A nanobody against DNA polymerase III subunit chi

The target is the chi subunit of DNA polymerase III from Pseudomonadota, part of the bacterial replication machinery. Its site combines a helical face with neighboring strands and a loop.

Target sequence: MTKVDFYTGSEDKLRTACQLSHKAMQNGLRVLLHAPDEDTADKLDKLLWHYPPTAFMPHCRSHEADASTMPVVIGRDENFPHSELLISLHNTCLPFFSRFERVIEIVSQDDAEAKLGRERYVFYKDRGYELRHFDLRKTN

Starting nanobody: QVQLQESGGGLVQAGGSLRLSCAVSGITFSLLILYWYRQAPGKQRELVAIIRTDGVTNYADSAKGRFTISRDNTKNTVYLQMDNLKPEDTAVYYCNALLDFTDYWGQGTQVTVSS

Predicted starting complex, target first:
């Protein structure tokens, strides 16, 4: 059954996503980063080349020919090769989330974003998924 | 200190009824989403019923039509009325309260339904 991790209090959702992708890749996991729009996907693609600093993170877009061999894949639709870890950049729950062993939800410090994050948390909780919460504001 | 204290469990014959209560202290009750869960021996904990801050309810398929969740914000208490009980309802029943991203759990109350 899919396990869901909430990372709340993020100052920068894209940087948080890149850090978590790096951690997952170091643990041998294949990662799907799922973006809500092309602008977000392009920013993630560019950011993964140099953040976190000194990290080497081979990645591509889900529609590219070698996507299934890449440790990190950026997706926008339901066509993707990976099933281990989903990192969502959406403000709503993705309908295909249960195809993954683990889902990461990221919630920024912005009040409107936090409200949408609470709605996603309740969505998973009401359906009986295992939830863990990591408050990034308390990790200093 | 937040505390959730369940009561009202016990032994009951099949077809009977029980009312579970969960008294909550140390937190603003009206802000809570409240849940009842149960765990039978050798099984995973499962959701039974939900009541939101505005009183909207939802039920697992196994509970629909037989169980009713309610809340009394003046008594800081959430209830589970269980009717037409069956042996498969035998479990430890847990009260759970959610505020934002934080869960608070009670210790559980045993419900045993004999045939």
């Amino acid at each position: 059954m899919t396990k869901v991790d909430f990372y709340t209090g993020s100052e920068d959702k894209l940087r948080t996503a890149c850090q978590l992708s790096h951690k997952a890749m170091q643990n041998g996991l294949r990662v799907l980063l799922h973006a809500p729009d092309e602008d977000t996907a392009d920013k993630l693609d560019k950011l993964l080349w140099h953040y976190p600093p000194t990290a080497f993170m081979p990645h591509c877009r889900s529609h590219e020919a070698d996507a299934s061999t890449m440790p990190v894949v950026i997706g926008r639709d339901e066509n993707f090769p990976h099933s281990e870890l989903l990192i969502s950049l959406h403000n709503t729950c993705l309908p295909f989330f249960s195809r993954f062993e683990r889902v990461i939800e990221i919630v920024s410090q912005d009040d409107a974003e936090a409200k949408l994050g609470r709605e996603r948390y309740v969505f998973y909780k009401d359906r009986g998924y295992e939830l863990r919460h990591f408050d990034l504001r308390k990790t200093n | 200190q937040v505390q959730l204290q369940e009561s009202g469990g016990g032994l009951v014959q099949a077809g009977g009824s029980l009312r579970l209560s969960c008294a909550v202290s140390g937190i603003t009750f009206s802000l809570l989403i409240l849940y009842w869960y149960r765990q039978a021996p050798g099984k995973q904990r499962e959701l039974v019923a939900i009541i939101r801050t505005d009183g909207v309810t939802n039920y697992a398929d196994s509970a629909k039509g037989r169980f009713t969740i309610s809340r009394d914000n003046t008594k800081n208490t959430v209830y589970l009325q269980m009717d037409n009980l069956k042996p498969e309802d035998t479990a430890v029943y847990y009260c759970n309260a959610l505020l934002d991203f934080t869960d608070y759990w009670g210790q559980g109350t045993q419900v045993t339904v004999s045939s």

The target's helical face contributes A114, G117, R118, Y121, V122, K125 and D126, the strands F6, T8, V107, L131 and H133, and the loop G128. Numbering runs sequentially along each chain and follows no antibody scheme. All structures, and all judgments of stronger, weaker or unchanged binding, are computed rather than measured. Each mutant is made from and compared with the parent sequence, the best design so far.

1. F101M replaces a CDR3 phenylalanine that lies against target F6, T8, V107, G117, R118, Y121 and H133 and makes a backbone hydrogen bond to H133. From what the model says, the edit likely diminishes binding greatly. The mutant cannot be placed reliably, so its contacts are unknown, but a flexible methionine may substitute poorly for a broad, rigid ring.

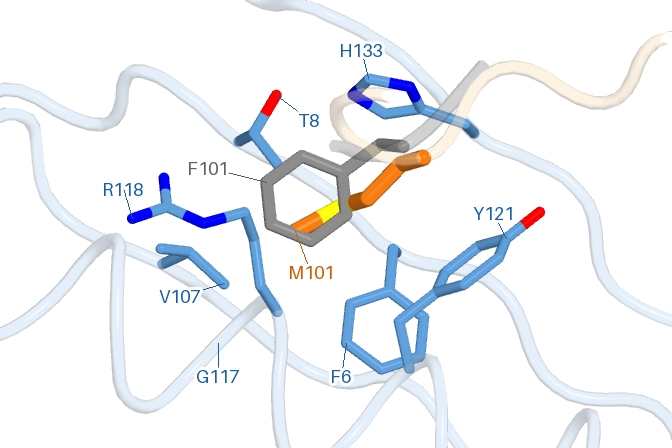
F101M, with the old side chain gray, the new one orange, and target residues including F6, Y121 and H133 blue. Each close-up shows one of several predicted models, with close polar atoms joined by dashes; the text counts only contacts that most of the models share.

2. I50V shortens a CDR2 residue that rests against target D126. The prediction, in summary, is an improvement, and the mutant becomes the parent sequence. Valine only grazes D126. Less hydrocarbon beside a carboxylate may help, though the contacts offer no firm explanation.

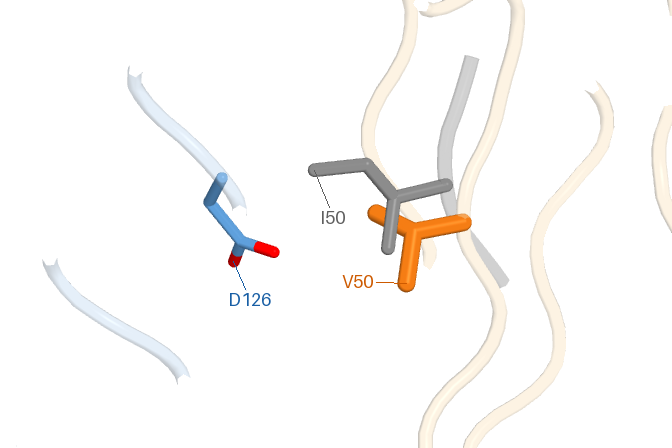
I50V beside target D126.

3. D103E lengthens a CDR3 acid that hydrogen-bonds to target Y121 and forms a salt bridge with target K125. The edit is a predicted gain for binding and is carried forward. Glutamate keeps both interactions and also lies against both residues, suggesting that the extra methylene improves the fit.

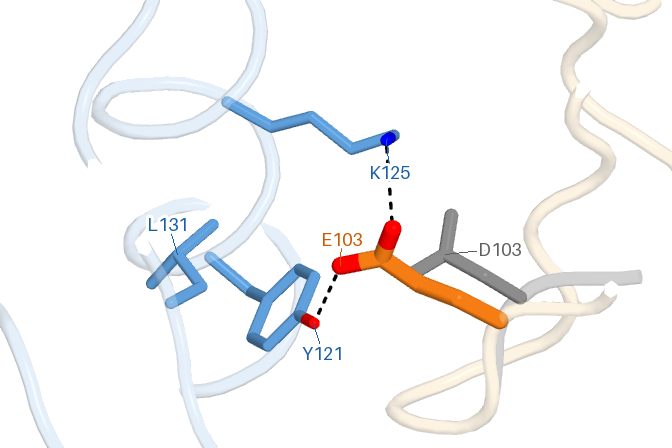
D103E with target Y121, K125 and L131.

4. Y35E replaces a CDR1 tyrosine that leans on target K125 and hydrogen-bonds to target D126. Its modelled effect on binding is a probable severe impairment. Glutamate forms a salt bridge with K125 but sits close to the similarly charged D126, which loses its salt bridge to binder R52. Repulsion and the missing ring probably outweigh the new ion pair.

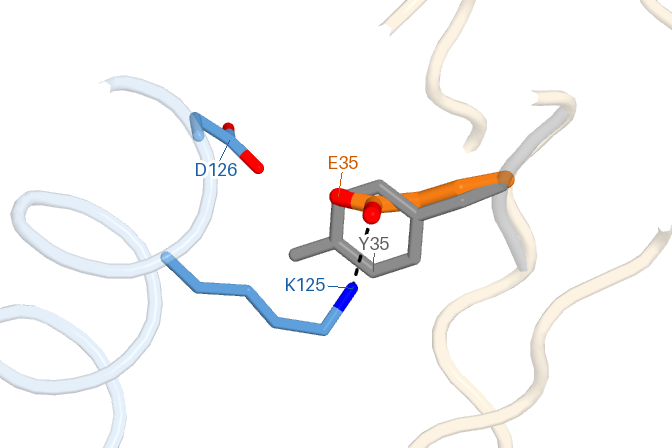
Y35E near target K125 and D126, with the old binder laid onto the new pose.

5. Y35R puts a positive charge in place of the same tyrosine, which touches target K125 and D126. The computed pairing with the target is highly unfavorable. No dependable binding geometry emerges. Arginine could complement D126, but it may be repelled by K125 and lacks the aromatic ring.

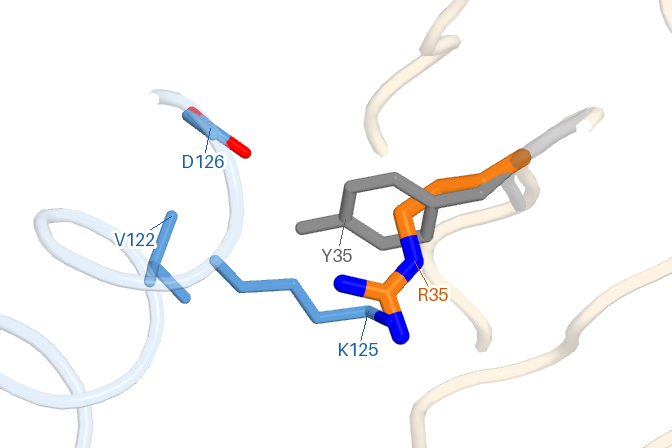
Y35R laid onto the earlier design's pose, with target V122, K125 and D126.

6. Y35P exchanges that tyrosine, with its contacts to target K125 and D126, for proline. According to the model, binding likely falls sharply. Again the complex is too uncertain to interpret. Proline has neither tyrosine's reach nor its hydroxyl, and it may distort the binder's backbone.

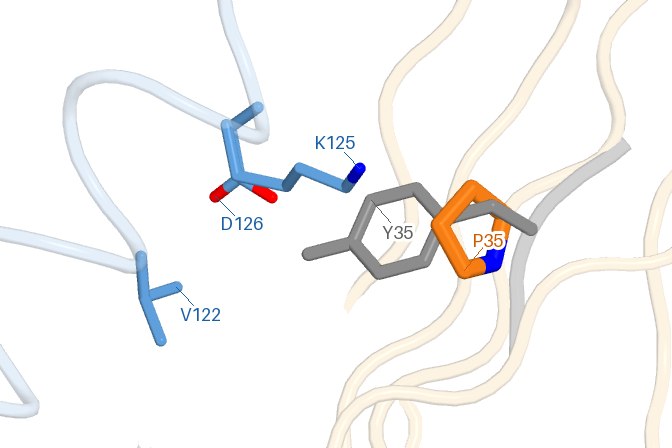
Y35P with target V122, K125 and D126.

7. E103H replaces the CDR3 glutamate that lies against target Y121 and K125, hydrogen-bonding to the first and pairing with the charge of the second. In summary, a large setback is predicted. Histidine touches and hydrogen-bonds to both, but the salt bridge disappears, and binder F101 loses contact with target V107. The ring may unsettle the loop, so charge need not be the whole cause.

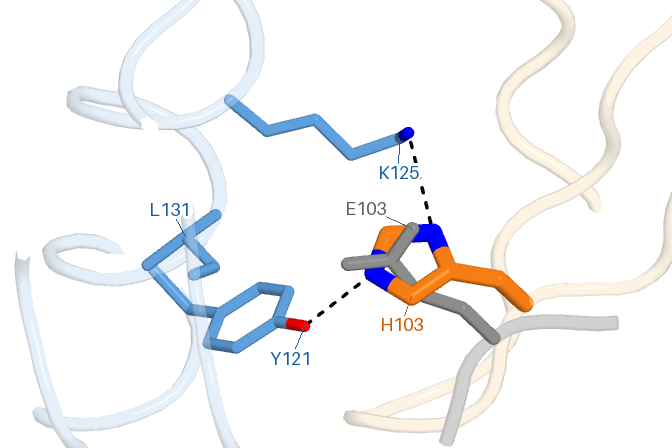
E103H with target Y121, K125 and L131.

8. I33R changes a CDR1 isoleucine that only brushes target V122 in the parent sequence. The edit is a computed gain for binding and is retained. Arginine settles against V122 and forms a salt bridge with target D126, while binder R52 loses its own. Binder L47 also gains contact with target G128. Since one salt bridge replaces another, the benefit may come from closer packing.

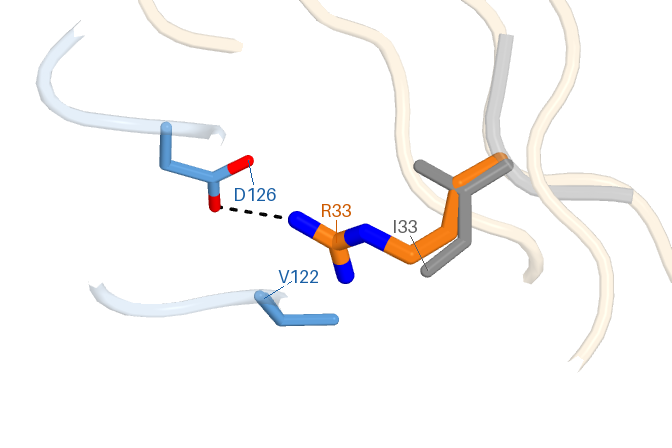
I33R with target V122 and D126.

9. L98V shortens a CDR3 leucine seated against target Y121 and K125. The modelled effect is a probable impairment. Valine still touches both, and binder Y35 and Y37 gain packing against target D126 and K125, respectively, but binder E103 no longer lies against Y121. The shorter, β-branched side chain may support this cluster less well.

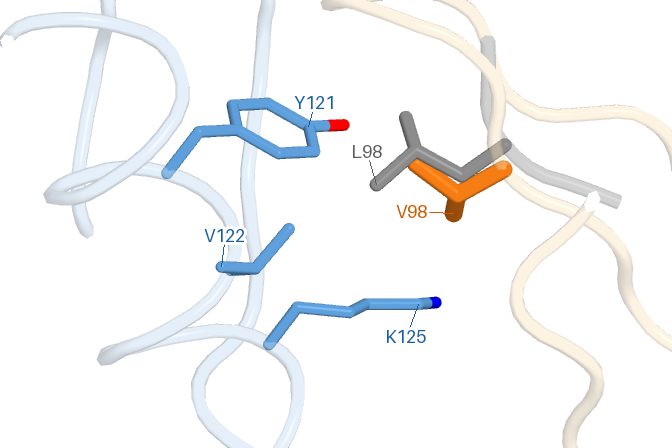
L98V with target Y121, V122 and K125.

10. E103Q removes the charge from the glutamate that hydrogen-bonds to target Y121 and forms a salt bridge with target K125. Against this target, essentially no effect is predicted, and the parent sequence keeps E103. Glutamine hydrogen-bonds to both residues and stays against K125. A polar side chain of the same length apparently compensates for the lost ion pair.

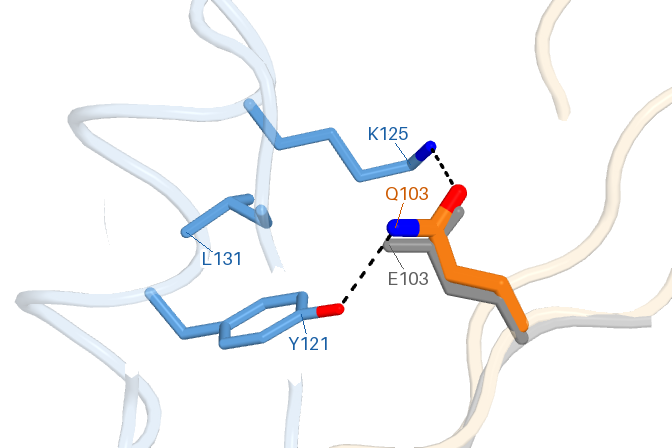
E103Q with target Y121, K125 and L131.

11. N96S shrinks a CDR3 asparagine that hydrogen-bonds to target K125. From what the model says, the edit likely diminishes binding. Serine keeps the bond, but binder Y37 shifts its own hydrogen bond to the K125 backbone and touches target G128, which binder L47 no longer reaches. This rearrangement of framework contacts may account for the cost.

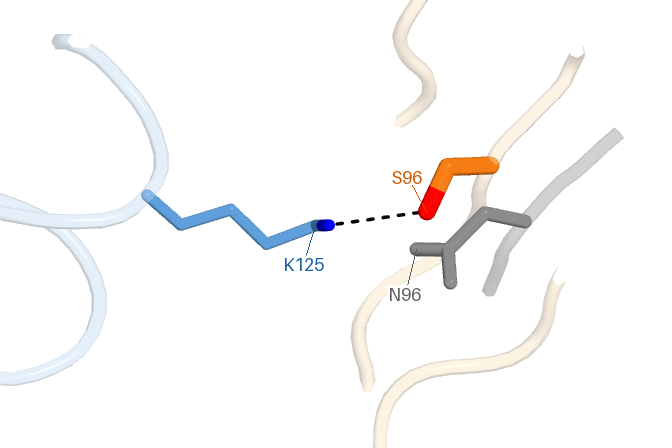
N96S beside target K125.

12. F101S removes the CDR3 ring lodged between the target's helix and strands, among F6, V107, Y121, H133 and their neighbors. The computed result amounts to a major setback. Serine merely skims target R118, Y121 and H133, and the backbone hydrogen bond is gone. Added contact between binder Y35 and target D126 seems unable to offset the vacated surface.

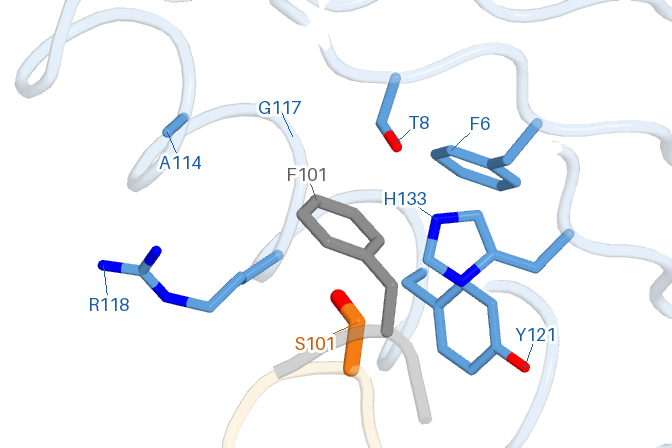
F101S among target residues including F6, R118, Y121 and H133.

13. D100N neutralizes a CDR3 aspartate that touches target R118 and forms a salt bridge with it. The edit is expected to be roughly binding-neutral and is not adopted. Asparagine stays against R118 without the bridge. The ion pair may yield little once the cost of removing water from both charges is paid.

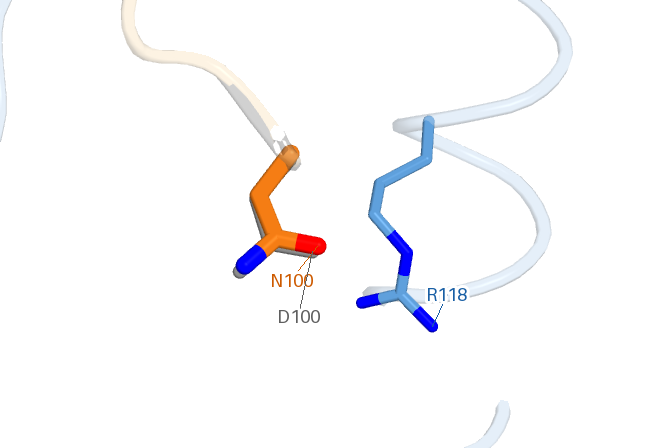
D100N beside target R118.

14. D100Y puts an aromatic ring in place of the same aspartate, the partner of target R118. The model calls it a probable wash, and D100 stays. Tyrosine also rests against R118, suggesting that this position accommodates quite different sizes and chemistries.

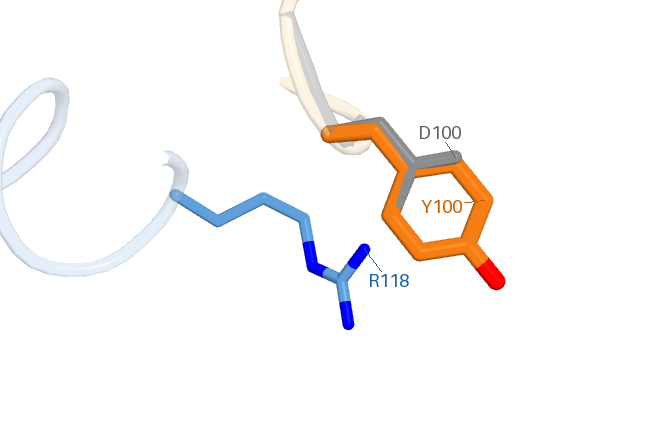
D100Y beside target R118.

15. Y35E recurs, now in a parent sequence carrying R33, where the tyrosine still touches target K125 and hydrogen-bonds to target D126. The predicted match to the target is strongly unfavorable. Glutamate again pairs with K125 while approaching the negative charge of D126, and binder L47 loses target G128. The added arginine apparently cannot rescue an acid here.

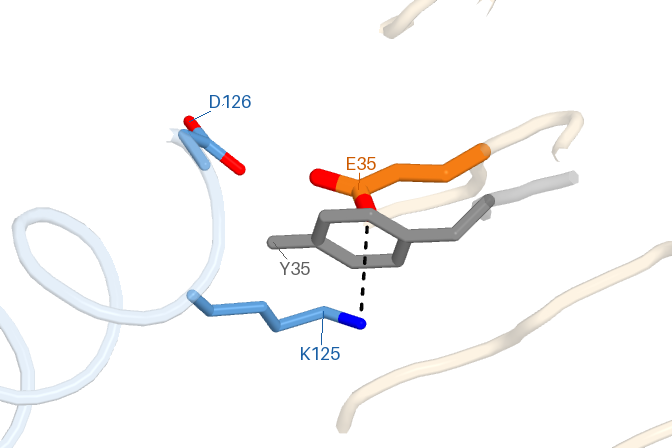
Y35E with target K125 and D126.

16. L98P replaces the CDR3 leucine lying against target Y121 and K125. The model indicates that binding likely weakens. Proline reaches only K125. Although binder Y35 gains packing against target D126, binder D100 and E103 lose theirs against target R118 and K125, respectively. Proline's constrained backbone may reshape the loop.

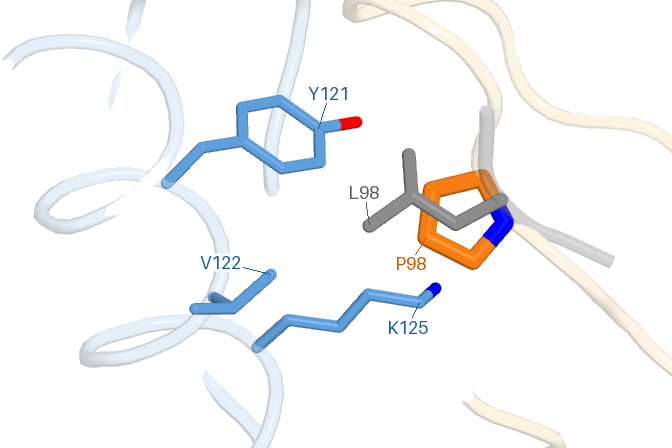
L98P with target Y121, V122 and K125.

17. E103L substitutes a hydrocarbon side chain for the glutamate that bonds to target Y121 and K125. In summary, the prediction is a setback. Leucine touches K125 but loses Y121 and both polar interactions. These losses probably outweigh the packing that binder Y35 and V50 gain against target D126.

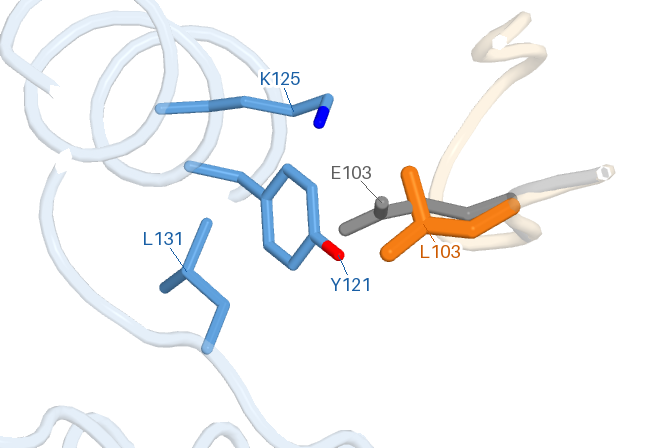
E103L with target Y121, K125 and L131.

18. F101N places a small amide where the CDR3 phenylalanine spans the target's helix and strands and makes a backbone hydrogen bond to target H133. The edit is a predicted loss for binding. Asparagine retains that bond and contact with target Y121 and H133, but gives up the rest. What it preserves may explain why it costs less than serine.

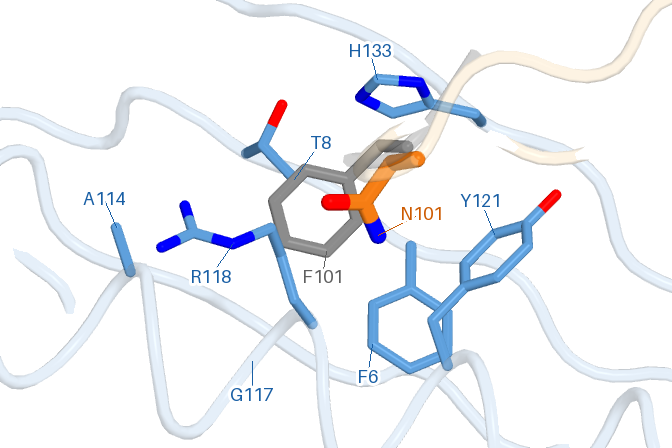
F101N among target residues including F6, R118, Y121 and H133.

The best design carries I33R/I50V/D103E. It is predicted to bind far better than the starting nanobody, and its interface is modelled with confidence.

Final sequence: QVQLQESGGGLVQAGGSLRLSCAVSGITFSLLRLYWYRQAPGKQRELVAVIRTDGVTNYADSAKGRFTISRDNTKNTVYLQMDNLKPEDTAVYYCNALLDFTEYWGQGTQVTVSS

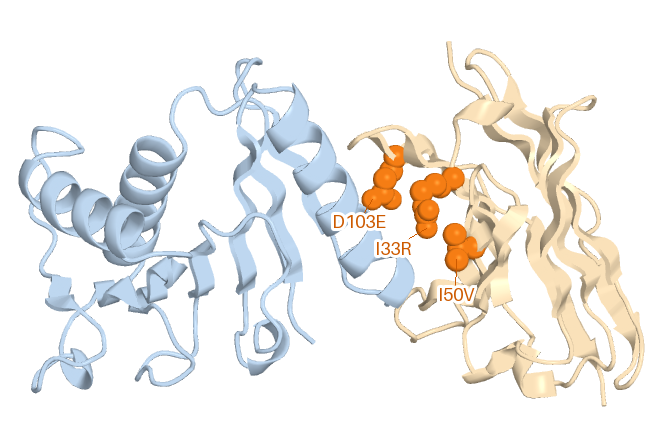
The whole final complex, with the target pale blue, the binder pale orange and the side chains changed by I33R/I50V/D103E as orange spheres.

The predictions favor a binder built around two aromatic residues. Binder F101 covers the surface between the target's helix and strands, while binder Y35 meets the adjacent, opposite charges of target K125 and D126 with a neutral ring and a hydroxyl. Around target Y121 and K125, they favor leucine at binder position 98, asparagine at 96, and glutamate or glutamine at 103, where reach and hydrogen bonding appear to matter more than charge. Framework Y37 and L47 add contacts, though neither is varied.

Near target V122 and D126, the predictions prefer arginine at binder position 33 and valine at 50, each over isoleucine. Position 100 accepts aspartate, asparagine or tyrosine about equally. The changes to avoid, by the same predictions, are a charge or proline at 35, loss of the ring at 101, shorter side chains at 96 or 98, and histidine or leucine at 103.